The target is the N-acetyltransferase domain of mycothiol acetyltransferase from Geodermatophilus obscurus.

Target sequence: VQVRTFRSGTDEQAWLRTNARAFASHPEQGSWTAEDLRLREAEPWFDPAGFFLAWDGDRLLGSHWTKVHPPGDEGPEAVGEVYVLGIDPDAQGLGLGRALTDVGLAHLRRLGLRQVLLYVEEDNTAAVTLYERSGFTRHAVDVSWRRAR

Starting nanobody, numbered sequentially along the chain: EVQLVESGGGLVQPGGSLRLSCAASGFTFRGAEMAWFRQAPGKEREGVSGIGIRGGIAYYADSVKGRFTISSDNAKNTVYLQMNSLRPEDTAVYYCARLGPRLNSIRNPSSAAYWGKGTLVTVSS

Predicted complex (target, then binder):
Amino acid sequence: VQVRTFRSGTDEQAWLRTNARAFASHPEQGSWTAEDLRLREAEPWFDPAGFFLAWDGDRLLGSHWTKVHPPGDEGPEAVGEVYVLGIDPDAQGLGLGRALTDVGLAHLRRLGLRQVLLYVEEDNTAAVTLYERSGFTRHAVDVSWRRAR
Amino acid sequence: EVQLVESGGGLVQPGGSLRLSCAASGFTFRGAEMAWFRQAPGKEREGVSGIGIRGGIAYYADSVKGRFTISSDNAKNTVYLQMNSLRPEDTAVYYCARLGPRLNSIRNPSSAAYWGKGTLVTVSS
Repeated sequence: VQVRTFRSGTDEQAWLRTNARAFASHPEQGSWTAEDLRLREAEPWFDPAGFFLAWDGDRLLGSHWTKVHPPGDEGPEAVGEVYVLGIDPDAQGLGLGRALTDVGLAHLRRLGLRQVLLYVEEDNTAAVTLYERSGFTRHAVDVSWRRAR
Repeated sequence: EVQLVESGGGLVQPGGSLRLSCAASGFTFRGAEMAWFRQAPGKEREGVSGIGIRGGIAYYADSVKGRFTISSDNAKNTVYLQMNSLRPEDTAVYYCARLGPRLNSIRNPSSAAYWGKGTLVTVSS
């Protein structure tokens, strides 16, 4: 398994396929289209250097897309985010969820960010378990999870 | 507390125009993704248009492209929907929404984290 960053113009279809598979039962995240992805790539915050892809040859197994909120948006300082983290169902049980979480968090830490947040629905037991084992604690009941550096 | 207050609804003849406003409070507006949805009687709520406030990037449902324009005014924490060339099928209650933090999409109403109470638009000859 090889981890590299996202290449605009190249990796879109592979990511869309993996995202659809990883979130097949999720009504909104699993339904991203090429247009949805293009819109996000055009946003001022988009930075492919923080968008990690895990490959086995030419097969994408999972990804961790990070986001940085500028000062003022999520508090007085810049805040990192685990934006989208997804693992192909056929790659489950390989520790990729934790490995990609760690890669993205290391990137955000290297940028000097003191806090990282994420959003997950409370009834998503698998995601909640992963994030608790990765050192996140609940910040608000239904809204966000934060990890201080 | 998040509050979204729509205004500008009313009765208009086919071919007419109407401008909706949504005053937002209780969150950092410039970092938000905002959208308009609508619900016609007997139908499911459907997405109309969305905009990422910081980037100003707007998108639209196919049924309204070329006729509706979404915009925002950061100084006033307000989102607008300019509706031109209105048709009877545009009749609906229009809702302002703040989309959730992950997928900025209007294809599924569950993408919205917060809703306004709506403003009625009636297009009738």

Every structure and binding outcome here is a computed prediction, not a measurement.

Q: The starting nanobody has no reliable pose, so its CDR3 residue G100 has no assignable contacts. Does G100R cost us anything in predicted binding?

A: No, it gains binding in the model. R100 forms a salt bridge with target E121, suggesting that a long, positive side chain helps anchor the loop on an acidic surface. This mutant becomes the working design.

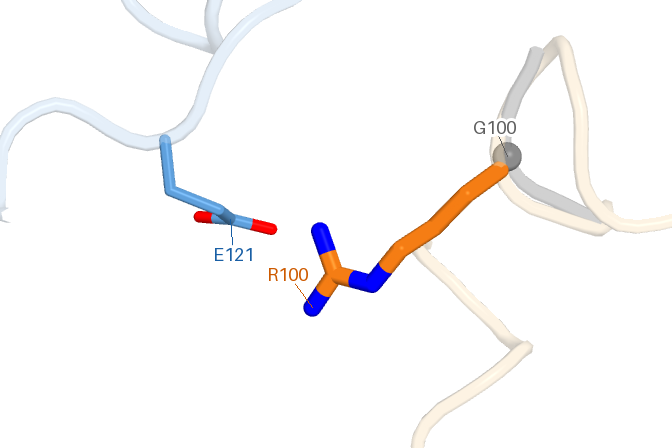
G100R near target E121, with old side chains gray, new ones orange and target residues blue. Dashes in these pictures mark polar contacts in a single prediction; only those that persist from model to model count as bonds in the text.

Q: In the binder, G31 of CDR1 grazes target D73, and G52 of CDR2 grazes target E43. Judge G31S + G52S: does predicted binding drop?

A: No, it climbs. S31 packs against D73, S52 hydrogen-bonds to E43, and binder R102 gains a hydrogen bond to the backbone of target Y119. Small hydroxyl side chains plausibly suit these acidic neighbors, though neither swap is tested alone. Both join the working design.

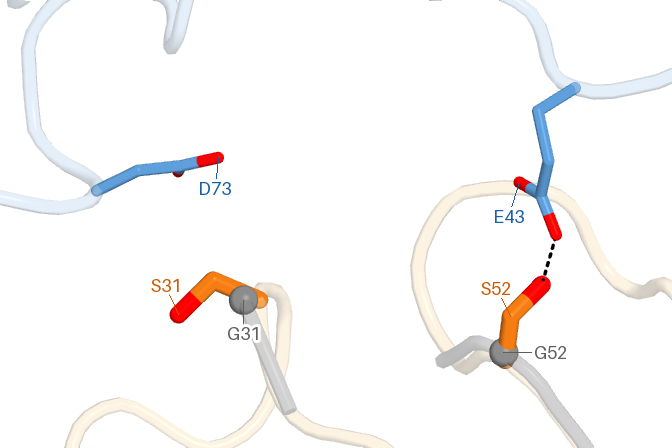
G31S + G52S with target E43 and D73.

Q: In CDR3, N104 rests against target R40, and S110 hydrogen-bonds to target E28. What is the impact of N104E + S110M on modelled binding strength?

A: It decreases. E104 adds a salt bridge and a backbone hydrogen bond with R40, plus a hydrogen bond to target Y83. M110 only brushes E28, although binder N108 now bonds to it. The contacts look favorable overall and do not explain the decline. Neither swap is kept.

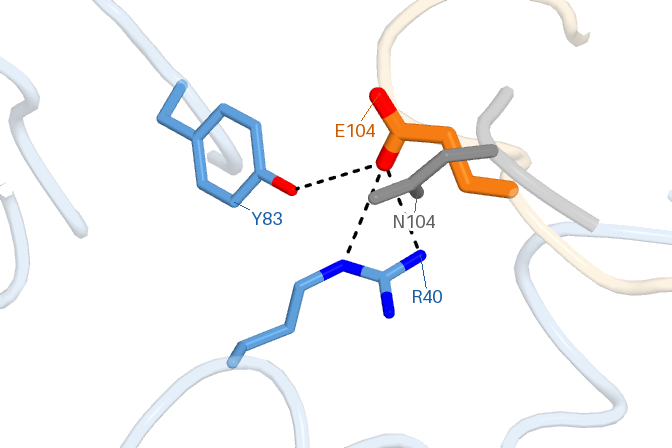
N104E with target R40 and Y83.

Q: Binder R30 in CDR1 forms a salt bridge with target D73. In CDR2, S52 bonds to target E43, while G55 lightly touches E43 and P44. With R30P + S52G + G55V, should we expect improvement?

A: No, expect a steep decline, with no reliable pose. Two polar contacts are removed, and proline and valine both restrict the backbone, so any of the swaps could be responsible. The working design stands.

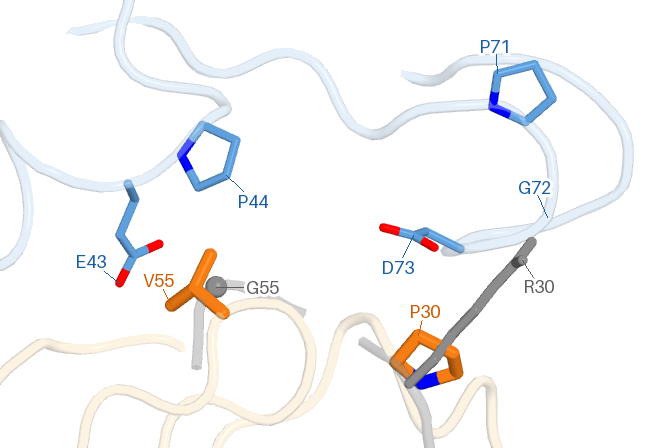
G55V and R30P with target E43, P44 and D73.

Q: In CDR3, N104 lies against target R40, while I106 and A113 make no lasting contact. Does N104A + I106Y + A113H reduce predicted affinity?

A: No, it raises it greatly, and the pose shifts. The backbone of A104 hydrogen-bonds to target W32 and R40, Y106 packs on target L39, and H113 makes no steady contact. Binder S31, E33 and Y59 gain contacts with target E74, R40 and E35, respectively, while the R30 salt bridge, S31's packing on D73 and the S110 hydrogen bond disappear.

A smaller residue at 104 may let the loop settle while tyrosine covers a hydrophobic patch, but the credit belongs to the set. All three swaps enter the working design.

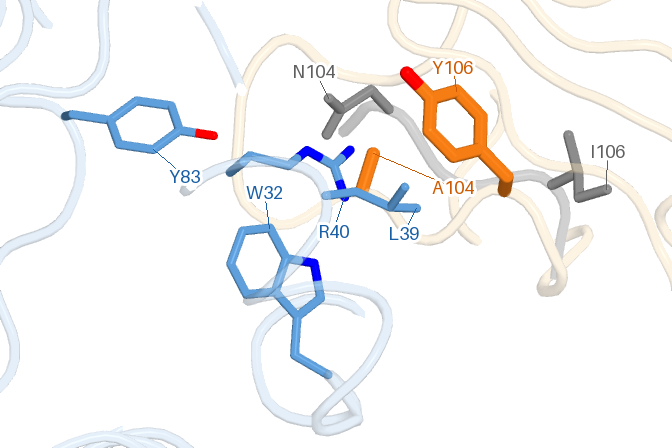
N104A and I106Y with target W32, L39, R40 and Y83.

Q: In CDR2, R54 packs on target P70 and forms a salt bridge with D73, while G55 skims E43 and P44. In CDR3, L103 nestles among target F23, Q29, W32 and V84. Would R54D + G55V + L103E leave predicted binding unaffected?

A: No, it would drop sharply, and no convincing pose remains. Aspartate probably repels D73, and glutamate brings charge into a largely hydrophobic pocket. G55V may also contribute. The mutant is discarded.

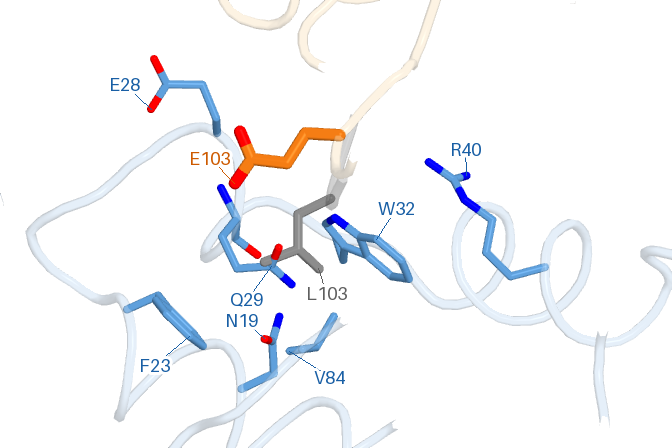
L103E with target F23, Q29, W32 and V84.

Q: In the current pose, binder R100 packs on target E28 and Q29 and hydrogen-bonds to the E28 backbone. Does R100Y cost us any predicted binding?

A: Yes, a great deal. Y100 holds no steady contact, and binder S105 loses its hydrogen bond to target D36. Contacts gained at target D73 and Y119 do not compensate. This lone swap suggests that arginine's reach and hydrogen-bonding tip matter more than bulk. R100 stays.

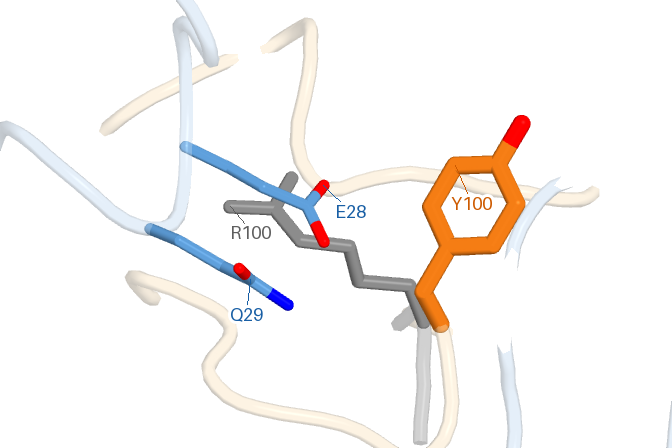
R100Y with target E28 and Q29.

Q: In CDR1, R30 leans on target D73, and E33 forms a salt bridge with target R40 while sitting near the like-charged E43. Binder R100 holds target E28 and Q29. Judge R30G + E33M + R100N: does modelled binding drop?

A: Yes, it drops heavily, and the pose moves. G30 and N100 lose touch with the target, and M33 only grazes R40. Any relief from repulsion at E43 seems outweighed by the lost contacts. None of these swaps is kept.

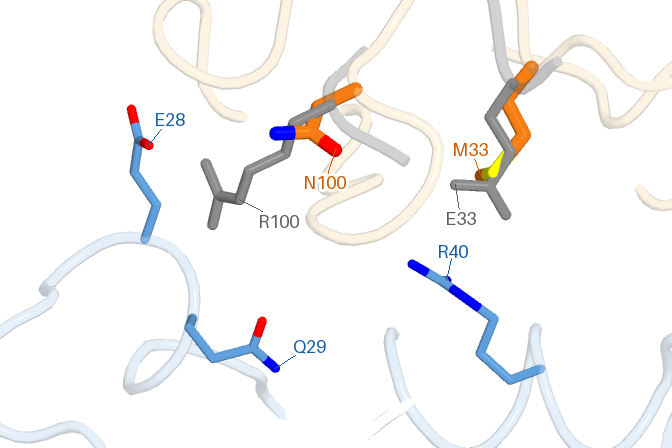
R100N and E33M with target E28, Q29 and R40.

Q: In CDR2, I57 packs against target L39, A42 and E43. How does I57Y affect predicted binding strength?

A: It decreases sharply, leaving no dependable pose. Isoleucine fits against a helix here, and the larger aromatic ring probably cannot be accommodated. I57 stays.

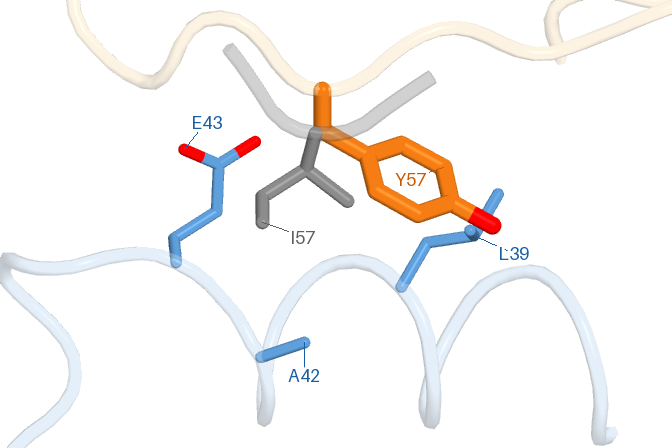
I57Y with target L39, A42 and E43.

Q: Binder S31 hydrogen-bonds to target E74, R100 grips target E28 and Q29, and L103 fills the pocket beside target W32. With S31A + R100G + L103G, should we expect improvement?

A: No, expect a decline. A31 rests on target D73 instead, and G100 makes no lasting contact. G103 keeps a backbone hydrogen bond to W32 but gives up the pocket packing. Trimming these side chains likely leaves too little to hold the target, so the working design stands.

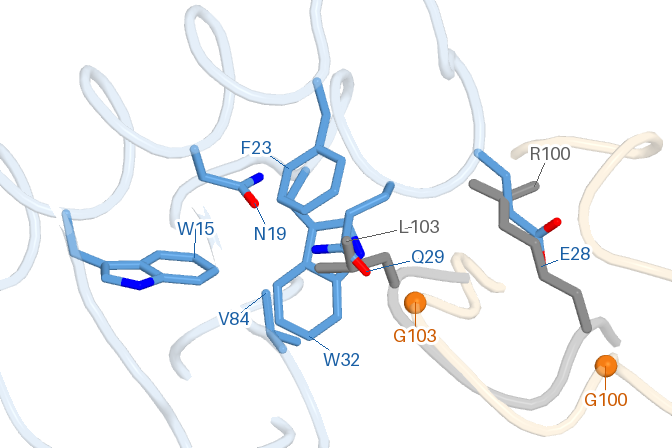
L103G and R100G with target F23, E28, Q29, W32 and V84.

Q: Binder S31 bonds to target E74, while binder R54 and CDR3's R98 form salt bridges with target D73 and D142, respectively. Does S31I + R54Y + R98H reduce predicted affinity?

A: Yes, substantially. I31 packs on D73, Y54 moves to target P44 and W45, and H98 has no steady partner. The new packing apparently cannot replace two salt bridges and a hydrogen bond. The mutant is set aside.

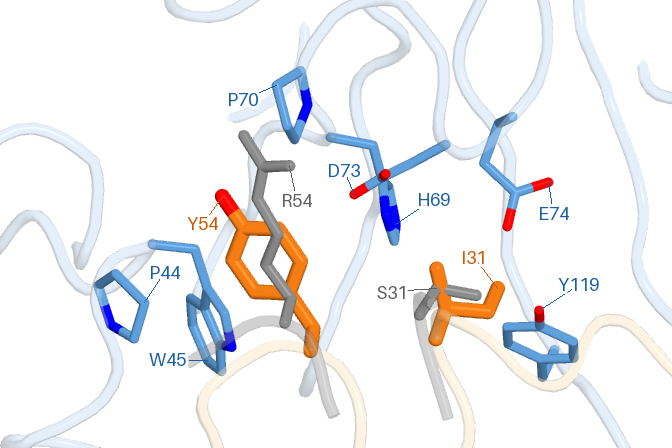
R54Y and S31I with target P44, W45, D73 and E74.

Q: Binder R30 rests on target D73, R100 holds target E28 and Q29, and N108 in CDR3 brushes the target's own S31. Would R30S + R100G + N108H leave modelled binding unaffected?

A: No, it would fall steeply, with a shifted pose. H108 gains a hydrogen bond to target S31, but S30 hardly reaches D73 and G100 contacts nothing steadily. Losing R100 is a likely contributor, given the R100Y result. The working design is unchanged.

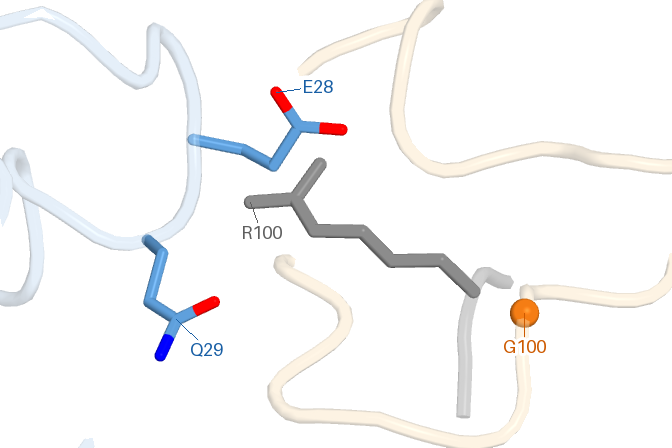
R100G with target E28 and Q29.

Q: Binder R54 pairs with target D73 and packs on P70. Binder L103 contacts target F23, Q29, W32 and V84. Does R54M + L103I cost us any predicted binding?

A: Yes, a lot. M54 packs on target W45 and P70 without a salt bridge. I103 touches target H26 and Q29 but leaves F23, W32 and V84, and binder A104 and S105 lose hydrogen bonds. The pocket may need leucine's particular shape, though the lost charge at 54 could matter as much. Both swaps are dropped.

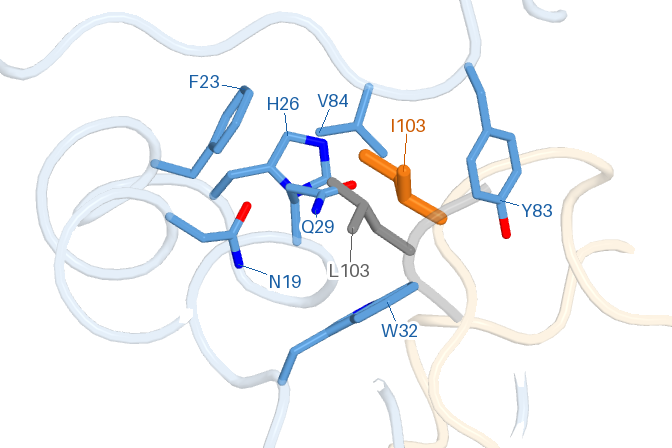
L103I with target F23, H26, Q29, W32 and V84.

Q: In CDR3, Y106 packs against target L39. Judge Y106R: does predicted binding drop?

A: Yes, it drops sharply, and the pose changes. R106 lies against the like-charged target R40, while binder E33 loses its salt bridge to R40 and binder Y59 leaves target E35. Repulsion and lost hydrophobic packing are the likely causes, so arginine does not suit every part of this acidic surface. Y106 stays.

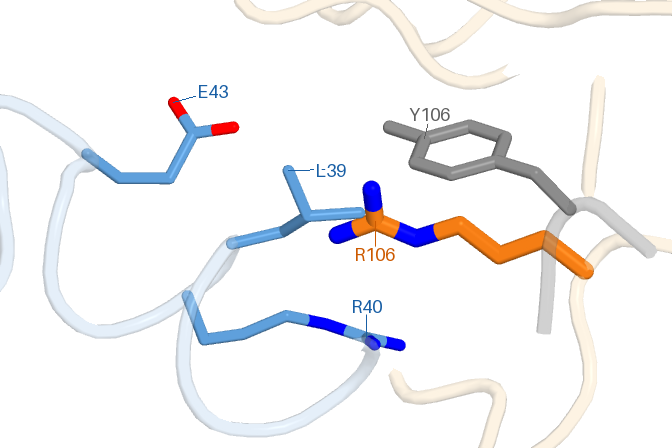
Y106R with target L39, R40 and E43.

Q: Binder S52 hydrogen-bonds to target E43, G55 skims target E43 and P44, and Y114 in CDR3 has no steady contact. What is the impact of S52Q + G55V + Y114I on computed binding strength?

A: It decreases greatly, and no trustworthy pose emerges. Glutamine may crowd E43. Each mutant carrying G55V has lost its pose, hinting that this turn needs glycine, although that swap never appears alone. The working design stands.

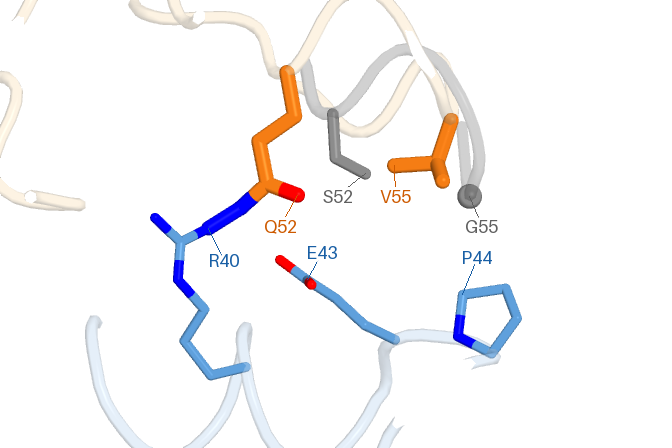
S52Q and G55V with target R40, E43 and P44.

Q: In CDR3, R102 packs on target Y83 and hydrogen-bonds to the backbone of target Y119. With R102H, should we expect improvement?

A: No, expect a decline. H102 packs on both tyrosines and hydrogen-bonds to target E81 and the Y83 backbone. However, the pose shifts, and binder S31, L103 and S105 lose contacts with target E74, F23 and D36, respectively. The shorter side chain may gain local contacts at the expense of the wider fit. R102 stays.

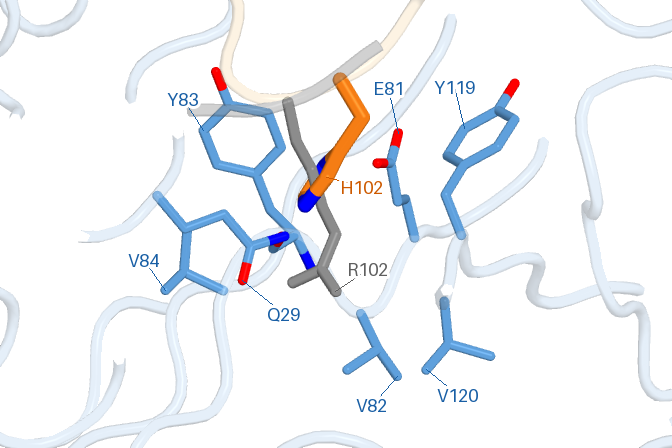
R102H with target E81, Y83 and Y119.

The best design carries G31S + G52S + G100R + N104A + I106Y + A113H. It has a confidently modelled interface and is predicted to bind far better than the start.

Final sequence: EVQLVESGGGLVQPGGSLRLSCAASGFTFRSAEMAWFRQAPGKEREGVSGISIRGGIAYYADSVKGRFTISSDNAKNTVYLQMNSLRPEDTAVYYCARLRPRLASYRNPSSAHYWGKGTLVTVSS

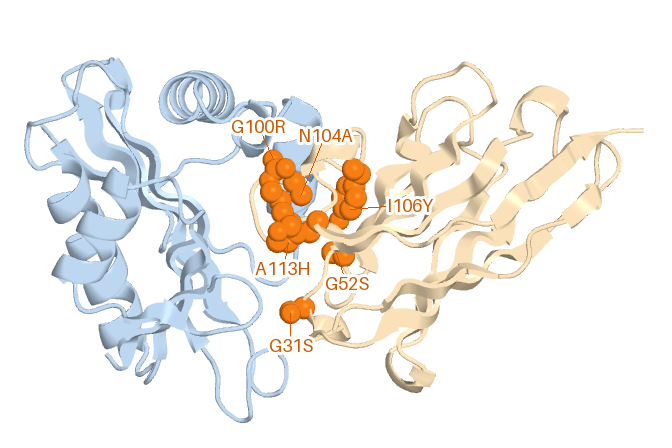
The whole final complex, with the target pale blue, the binder pale orange and side chains that differ from the start as orange spheres.

The predictions favor a binder with arginines facing the target's acidic patches: R54 at D73, R98 at D142, R100 at E28 and R107 at D36. Binder R102 reaches target Y83 and Y119, while E33 answers the positive target R40.

They also favor well-fitted nonpolar surfaces, with binder L103 in the pocket of target F23, W32 and V84, and binder I57, Y59 and Y106 around target L39. Small residues complete the fit: binder S31, S52 and S105 hydrogen-bond to target E74, E43 and D36, and A104 bonds through its backbone.

Single swaps argue against tyrosine at binder positions 57 and 100, histidine at 102 and arginine at 106. Combined swaps suggest, less firmly, keeping G55, R54 and L103. Above all, the models disfavor a new local contact that disturbs the rest of the interface.